Side-chain substitutions in an antibody Fv modelled against an addiction module antidote protein

The starting design was an antibody Fv with no reliably predicted position on its target, an addiction module antidote protein from Actinomycetota. All structures and binding outcomes described here were computed rather than measured.

Target sequence: MDLSEKYKKFDAADYLKDLDDVAAFLEGALEDSLEDPTAVPHALGIIARSQNMSELARRVGMSRDGLYKALSTDGNPTWSTILKVTNALGLRFELHSVA

Starting design: VH: EVQLQESGPSLVKPSQTLSLTCSVTGDSTTIGRWSWIRKFPGNKLEYMGYIKYDGDTYYHPSLKSRISITRDTSKNQHYLQLSSVTTEDTATYYCANGNLQYWGEGTLVTVSA VL: DIVLTQSPATLSVTPGDSVSLSCRASQSVIALLHWYQQKSHESPRLLIKYVSKRMSGIPSRFSGSGSGTDFTLSINSVETEDFGMYFCQQSRSGPWTFGGGTKLEIK

The two are predicted to dock like this:
């Protein structure tokens, strides 16, 4: 175990205090998804920690460990998982035609 | 692995158009976004803009009247044109992918009479 | 434009020291704050995305923290390969902006 990682915290979760901040964060991550398909799952993981991982897992019908793994940097969550998490957070995707 | 390389002239005269090429290997310019960034003397970085896979562009507002970013997907290249340059456009120019994870080596362009 | 102010401008340390580099935003960037390293004669290298996500291949001695407008890049036990420039960058609002940089140099 790398002892230097014991002191690291995900401080980003501390300032996602309301739905406007969460939505803005997800929009930024969504732009990066053109280059990084893990950007949105990772952002949802950050958001989930700001809310209560155990409670979110209960709402979406997953184990806490299962939700954590799906939303980790190396996770590959299903579309169904992404939809359940966003719905449980009170969010939804909108698609806009671009010309 | 994605690799990017800038090419073009190292010296441009005031009022001319600066033209640079970014050659991309290890990924396709038909996917994602492709960026230009410059670094001025004194270590100031400026994001200049991007071109998307569908041809849509974004430009820094201060450059919008002078900048053009284009691409040739058959050559897997994208291009920067900056018109009406002055000595204030002297900088090292980089191309990068959209999330700024992969950068070219950079090319110094000097604008001088 | 969102202005990112980095401090100090120069930080002189001995290898083995632990250091913190500051980035302050003129308005909130939420978690859309990223850190880059640039060594002499090299291109910028993305170290950390979203305040604290260390990119693949980045040593664990690098960590990021912060909130809203105040952000820190920490290097625990600086190694000789770490000397160079460090920049923060925000992607919350166009135009995307960079900080002025902190030079980490050997004492």
């Amino acid at each position: 175990m790398d002892l230097s990682e014991k002191y690291k915290k995900f401080d980003a979760a501390d300032y996602l205090k309301d739905l406007d901040d969460v939505a803005a964060f997800l929009e930024g991550a969504l732009e990066d998804s053109l280059e990084d398909p893990t950007a949105v799952p990772h952002a949802l993981g950050i958001i989930a920690r700001s809310q209560n991982m155990s409670e979110l897992a209960r709402r979406v019908g997953m184990s806490r460990d299962g939700l954590y793994k799906a939303l980790s940097t190396d996770g590959n969550p299903t579309w169904s998982t992404i939809l359940k998490v966003t719905n449980a957070l009170g969010l939804r995707f909108e698609l806009h035609s671009v010309a | 692995e994605v690799q990017l390389q800038e090419s073009g002239p190292s010296l441009v005269k005031p009022s001319q158009t600066l033209s640079l090429t970014c050659s991309v290997t290890g990924d396709s310019t038909t996917i994602g976004r492709w960026s230009w960034i410059r670094k001025f003397p004194g270590n100031k970085l400026e994001y200049m803009g991007y071109i998307k896979y569908d041809g849509d562009t974004y430009y820094h507002p201060s450059l919008k009247s002078r900048i053009s970013i284009t691409r040739d997907t058959s050559k897997n290249q994208h291009y920067l044109q900056l018109s009406s340059v002055t000595t204030e456009d002297t900088a090292t120019y980089y191309c990068a992918n959209g999330n700024l994870q992969y950068w070219g080596e950079g090319t110094l362009v000097t604008v001088s009479a | 434009d969102i202005v990112l102010t980095q401090s100090p401008a120069t930080l002189s340390v001995t290898p083995g020291d632990s250091v913190s580099l500051s980035c302050r935003a003129s308005q909130s960037v939420i978690a859309l704050l990223h850190w880059y390293q640039q060594k002499s004669h090299e291109s910028p290298r993305l170290l950390i995305k979203y305040v604290s996500k260390r990119m693949s291949g980045i040593p664990s001695r690098f960590s990021g923290s912060g909130s809203g407008t105040d952000f820190t890049l920490s290097i625990n036990s600086v190694e000789t390969e770490d000397f160079g420039m460090y920049f923060c960058q925000q992607s919350r609002s166009g135009p995307w902006t960079f900080g002025g940089g902190t030079k980490l140099e050997i004492k």

Binder residues are marked HC (heavy chain) or LC (light chain) and numbered sequentially along each chain; unmarked residues belong to the target. Each mutant was built on, and compared with, the best design so far, called the template.

The first mutant combined LC A31I in CDR-L1 with LC K53F in CDR-L2, where neither original residue had assignable contacts. It came out ahead in the prediction and became the template. LC I31 lay against A12, L16 and F25, and LC F53 against H42. Added nonpolar surface probably helped the Fv settle, although the two contributions could not be separated.

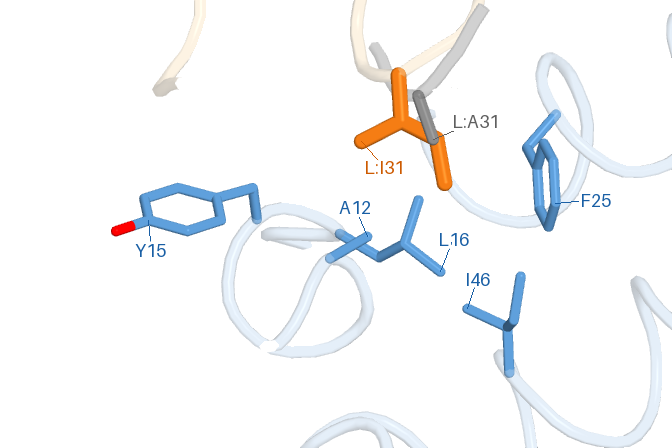
LC A31I near target A12, Y15, L16, F25 and I46, with the old side chain gray, the new one orange and the target blue. These views use one predicted model apiece and draw its polar contacts as dashes; some don't hold up in repeat predictions, and the text doesn't count them.

LC S28R replaced a CDR-L1 serine that made no consistent contact. The prediction put this mutant ahead, and it was carried forward. The arginine formed a salt bridge with D21, which apparently outweighed its proximity to the positively charged K17. Nearby, LC I31 reached Y15 and LC L32 reached G28.

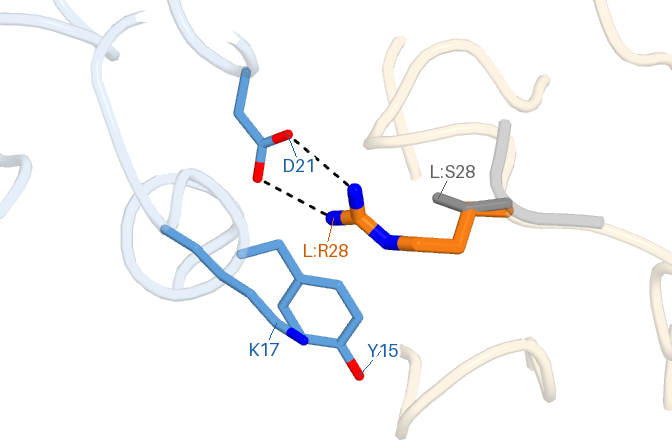
LC S28R with target Y15, K17 and D21.

LC I30M and LC L32M altered CDR-L1 residues that rested on D21 and on F25 and G28, respectively. This pair fell far behind in the prediction and was discarded. No dependable pose remained. Long, flexible methionines may have fitted the helix surface less well than the branched residues, but either substitution could have been responsible.

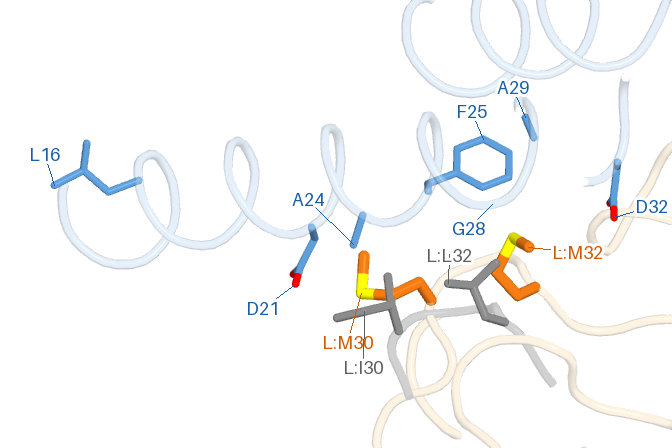
LC I30M and LC L32M near target D21, A24, F25 and G28.

In CDR-L3, LC G94H added a side chain where the glycine had no lasting contact. The mutant came out ahead in the prediction and took over as template. The histidine hydrogen-bonded to E31, and LC R92 came to lie on A24, while the salt bridge from HC R33 to D32 was lost. Giving the E31 carboxylate a polar partner was a plausible source of the gain.

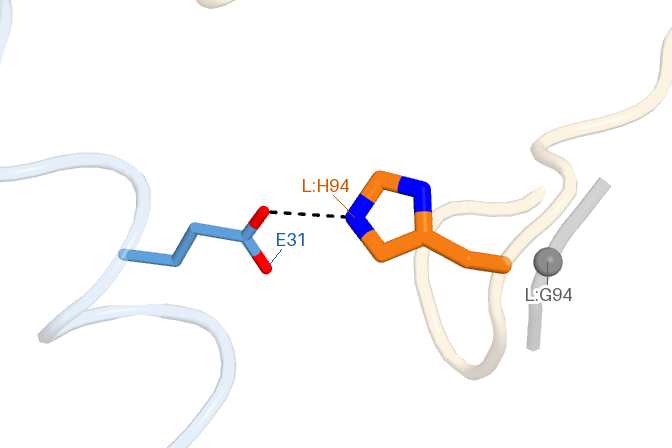
LC G94H with target E31.

HC N99S in CDR-H3 was paired with the reversion LC R28S. The asparagine had leaned on E35 and made a backbone hydrogen bond with it, and the arginine had paired with D21. The prediction placed the mutant behind, so the template stood. HC S99 kept only the backbone bond, and LC S28 had no stable partner. Losing the salt bridge probably contributed, given the earlier gain from arginine alone.

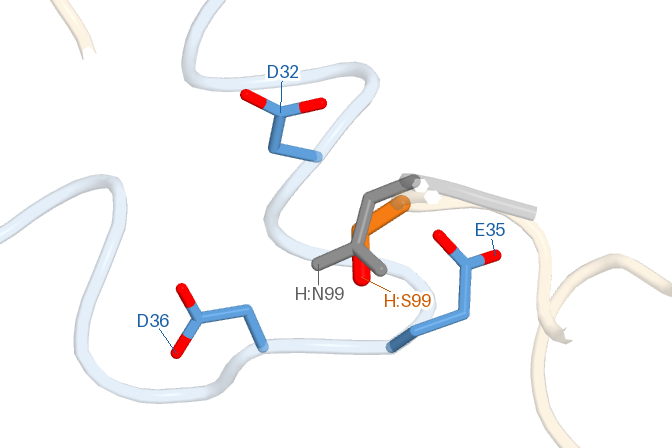
HC N99S with target D32, E35 and D36.

LC R28N, again at the arginine facing D21, was combined with LC V51T, at a CDR-L2 valine touching F10. This mutant came out behind in the prediction and was set aside. LC T51 still touched F10, but LC N28 only grazed D21, and LC Y50 lost contact with H42. A shorter, neutral amide seemed a poor replacement for arginine, though the more polar threonine may also have mattered.

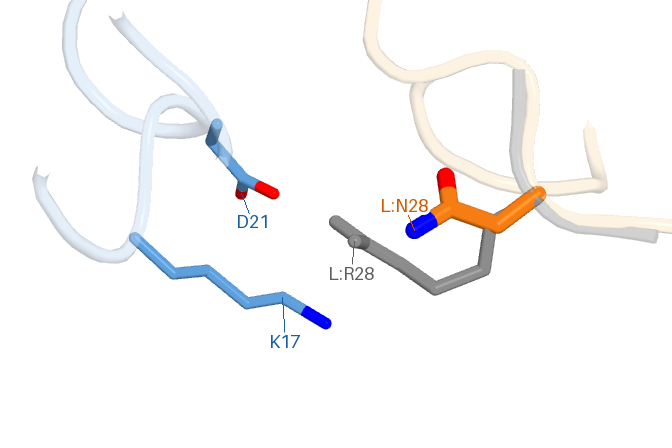
LC R28N with target K17 and D21.

Another mutant carried LC R28K at the partner of D21 and LC F53V at the ring lying on H42. It trailed the template in the prediction and was dropped. The lysine preserved the salt bridge and the valine still met H42, but neighbouring CDR-L2 residues lost their contacts with F10 and H42, while a few contacts formed elsewhere. Retaining the charge was therefore insufficient in this pair; the smaller valine may have supported CDR-L2 less well.

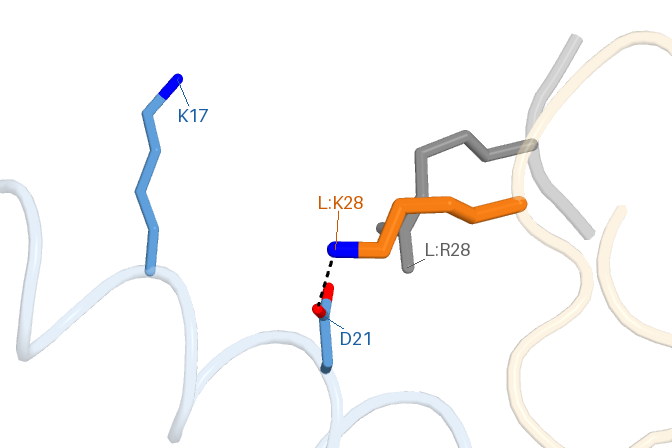
LC R28K with target K17 and D21.

HC Y53E replaced a CDR-H2 tyrosine that touched and hydrogen-bonded to H96, while LC I31Y replaced the isoleucine against A12, L16 and F25. The predicted result was behind the template, which was kept. The Fv shifted, HC E53 found no steady partner, and LC Y31 lay on F25 and I46. The bulky ring may have displaced CDR-L1, but the lost HC tyrosine offered an equally plausible explanation.

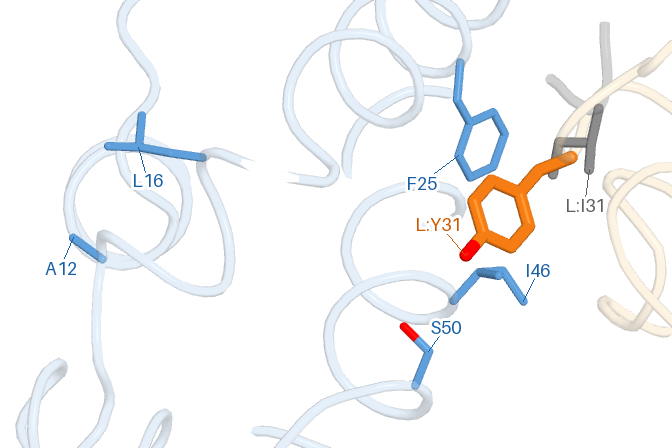
LC I31Y with target A12, L16, F25 and I46.

LC I31L changed only the branching of the side chain facing A12, L16 and F25. The mutant came out level in the prediction and was not adopted. Leucine kept those contacts and added Y15, suggesting that this nonpolar patch did not demand one exact shape.

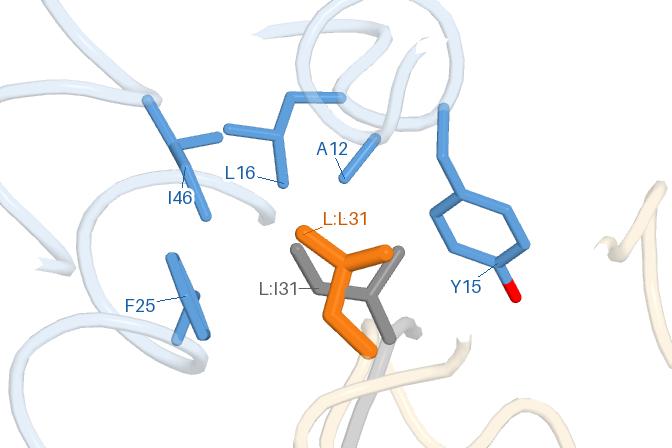
LC I31L with target A12, Y15, L16 and F25.

LC F53H and LC H94R exchanged the residues that lay on H42 and hydrogen-bonded to E31, respectively. The prediction showed little difference, and the template was unchanged. LC H53 still rested on H42, and LC R94 formed a salt bridge with E31. Each appeared to fill its predecessor's role, although opposing effects could have cancelled.

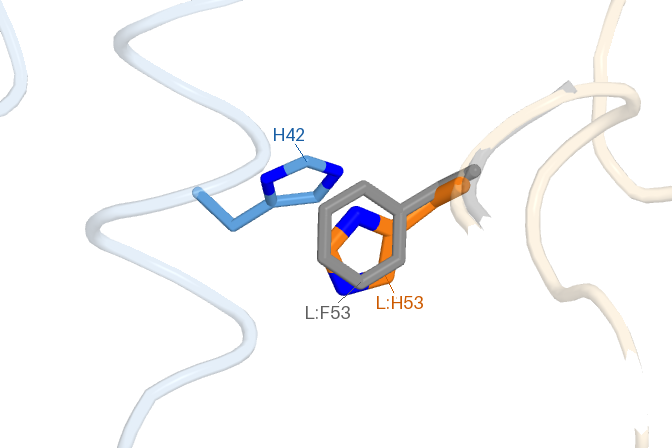
LC F53H with target H42.

LC I30V shortened the residue resting on D21, and LC W96D replaced a CDR-L3 tryptophan that merely brushed E31. This pair finished about even in the prediction and was not retained. The valine maintained the D21 contact, while the aspartate made no regular contact. The tryptophan had probably contributed little directly to the interface.

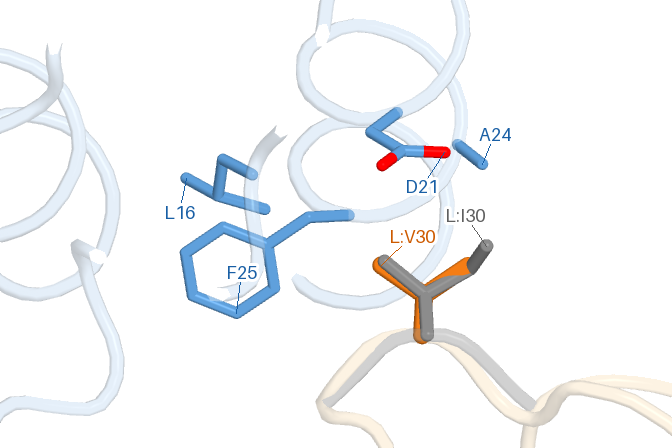
LC I30V with target L16, D21, A24 and F25.

HC R33N in CDR-H1 was tested with LC Y50R in CDR-L2. The original arginine had lain along E31, L34 and E35, forming salt bridges with both glutamates; the tyrosine had touched F25 and H42 and hydrogen-bonded to D32. The mutant came out far behind in the prediction and was rejected. It could no longer be placed with confidence. Loss of charge pairing, loss of aromatic packing, or both could have accounted for this.

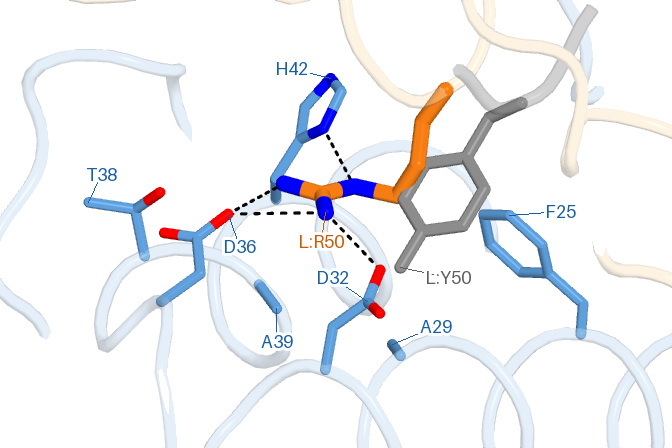
LC Y50R with target F25, A29, D32 and H42.

The reversion LC I31A, at the contact with A12, L16 and F25, was combined with LC K49Q, at a framework lysine salt-bridged to D36. The prediction moved this mutant ahead, making it the template. LC A31 touched Y15, L16 and F25, and LC Q49 hydrogen-bonded to both D36 and H42. CDR-L2 released F10, while HC G32 and HC Y53 engaged L34 and HC R33 regained D32. Glutamine may have suited the mixed acidic and histidine site better than lysine, though its effect was not isolated. A large side chain at LC 31 was evidently dispensable here.

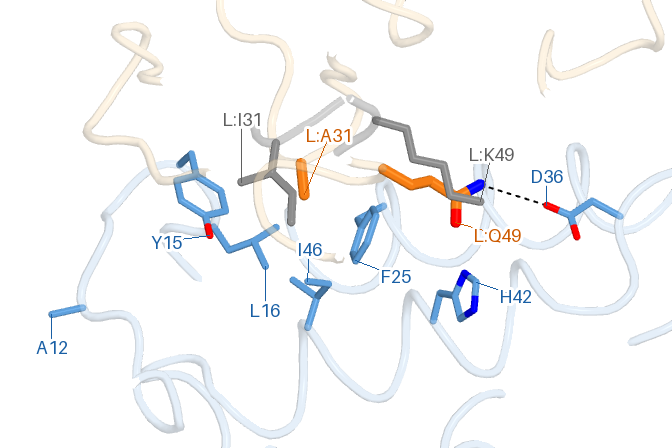
LC I31A and LC K49Q with target Y15, L16, F25, D36 and H42.

HC G32I altered a CDR-H1 glycine whose backbone hydrogen-bonded to that of L34. It came out behind in the prediction and was not kept. The isoleucine touched L34 and E35, but the backbone bond disappeared, along with packing of HC R33 on both residues and of HC Y53 on L34. The added bulk probably prevented the loop from approaching closely.

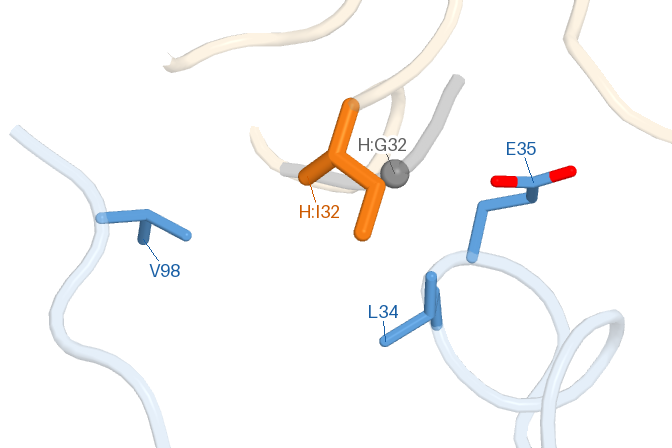
HC G32I with target L34, E35 and V98.

HC R33G removed the side chain salt-bridged to D32 and E35, and HC G98D replaced a CDR-H3 glycine at the edge of E35. The prediction left this mutant far behind, and it was abandoned. No credible pose was found. Removing a positive charge and adding a negative one beside an acidic helix were both likely to be unfavourable.

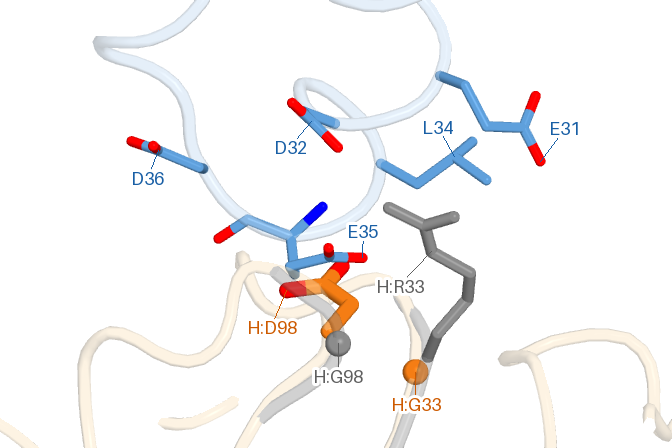
HC R33G and HC G98D, laid onto the template's pose, with target E31, D32, L34, E35 and D36.

The best design overall carried LC S28R, LC K49Q, LC K53F and LC G94H, with the heavy chain unchanged. It came out far ahead of the start in the prediction and had a confidently modelled interface, although the bond from LC H94 to E31 was no longer evident.

Final design: VH: EVQLQESGPSLVKPSQTLSLTCSVTGDSTTIGRWSWIRKFPGNKLEYMGYIKYDGDTYYHPSLKSRISITRDTSKNQHYLQLSSVTTEDTATYYCANGNLQYWGEGTLVTVSA VL: DIVLTQSPATLSVTPGDSVSLSCRASQRVIALLHWYQQKSHESPRLLIQYVSFRMSGIPSRFSGSGSGTDFTLSINSVETEDFGMYFCQQSRSHPWTFGGGTKLEIK

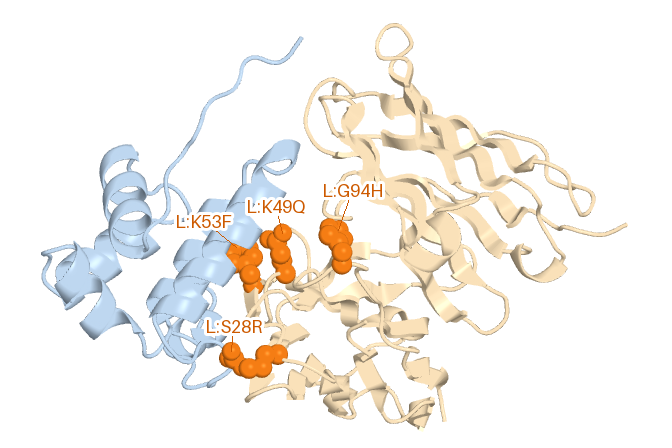
The final complex, with the target pale blue, the binder pale orange and side chains differing from the start as orange spheres.

Taken together, the predictions favoured a binder that met the target's acidic residues with positive or hydrogen-bonding side chains: arginine at LC 28 for D21, arginine at HC 33 for D32 and E35, amides at LC 49 and HC 99 for D36, and histidine or arginine at LC 94. The surface around Y15, L16 and F25 was best matched by branched aliphatic residues at LC 30 and LC 32 and a small or medium nonpolar residue at LC 31. Rings at LC 50 and LC 53 covered H42, and glycine at HC 32 allowed close approach to L34. The predictions disfavoured bulk at HC 32 and, on the evidence of paired substitutions only, replacement of HC R33, LC R28 or LC Y50, methionines at LC 30 and LC 32, tyrosine at LC 31, and acidic residues at HC 53 or HC 98.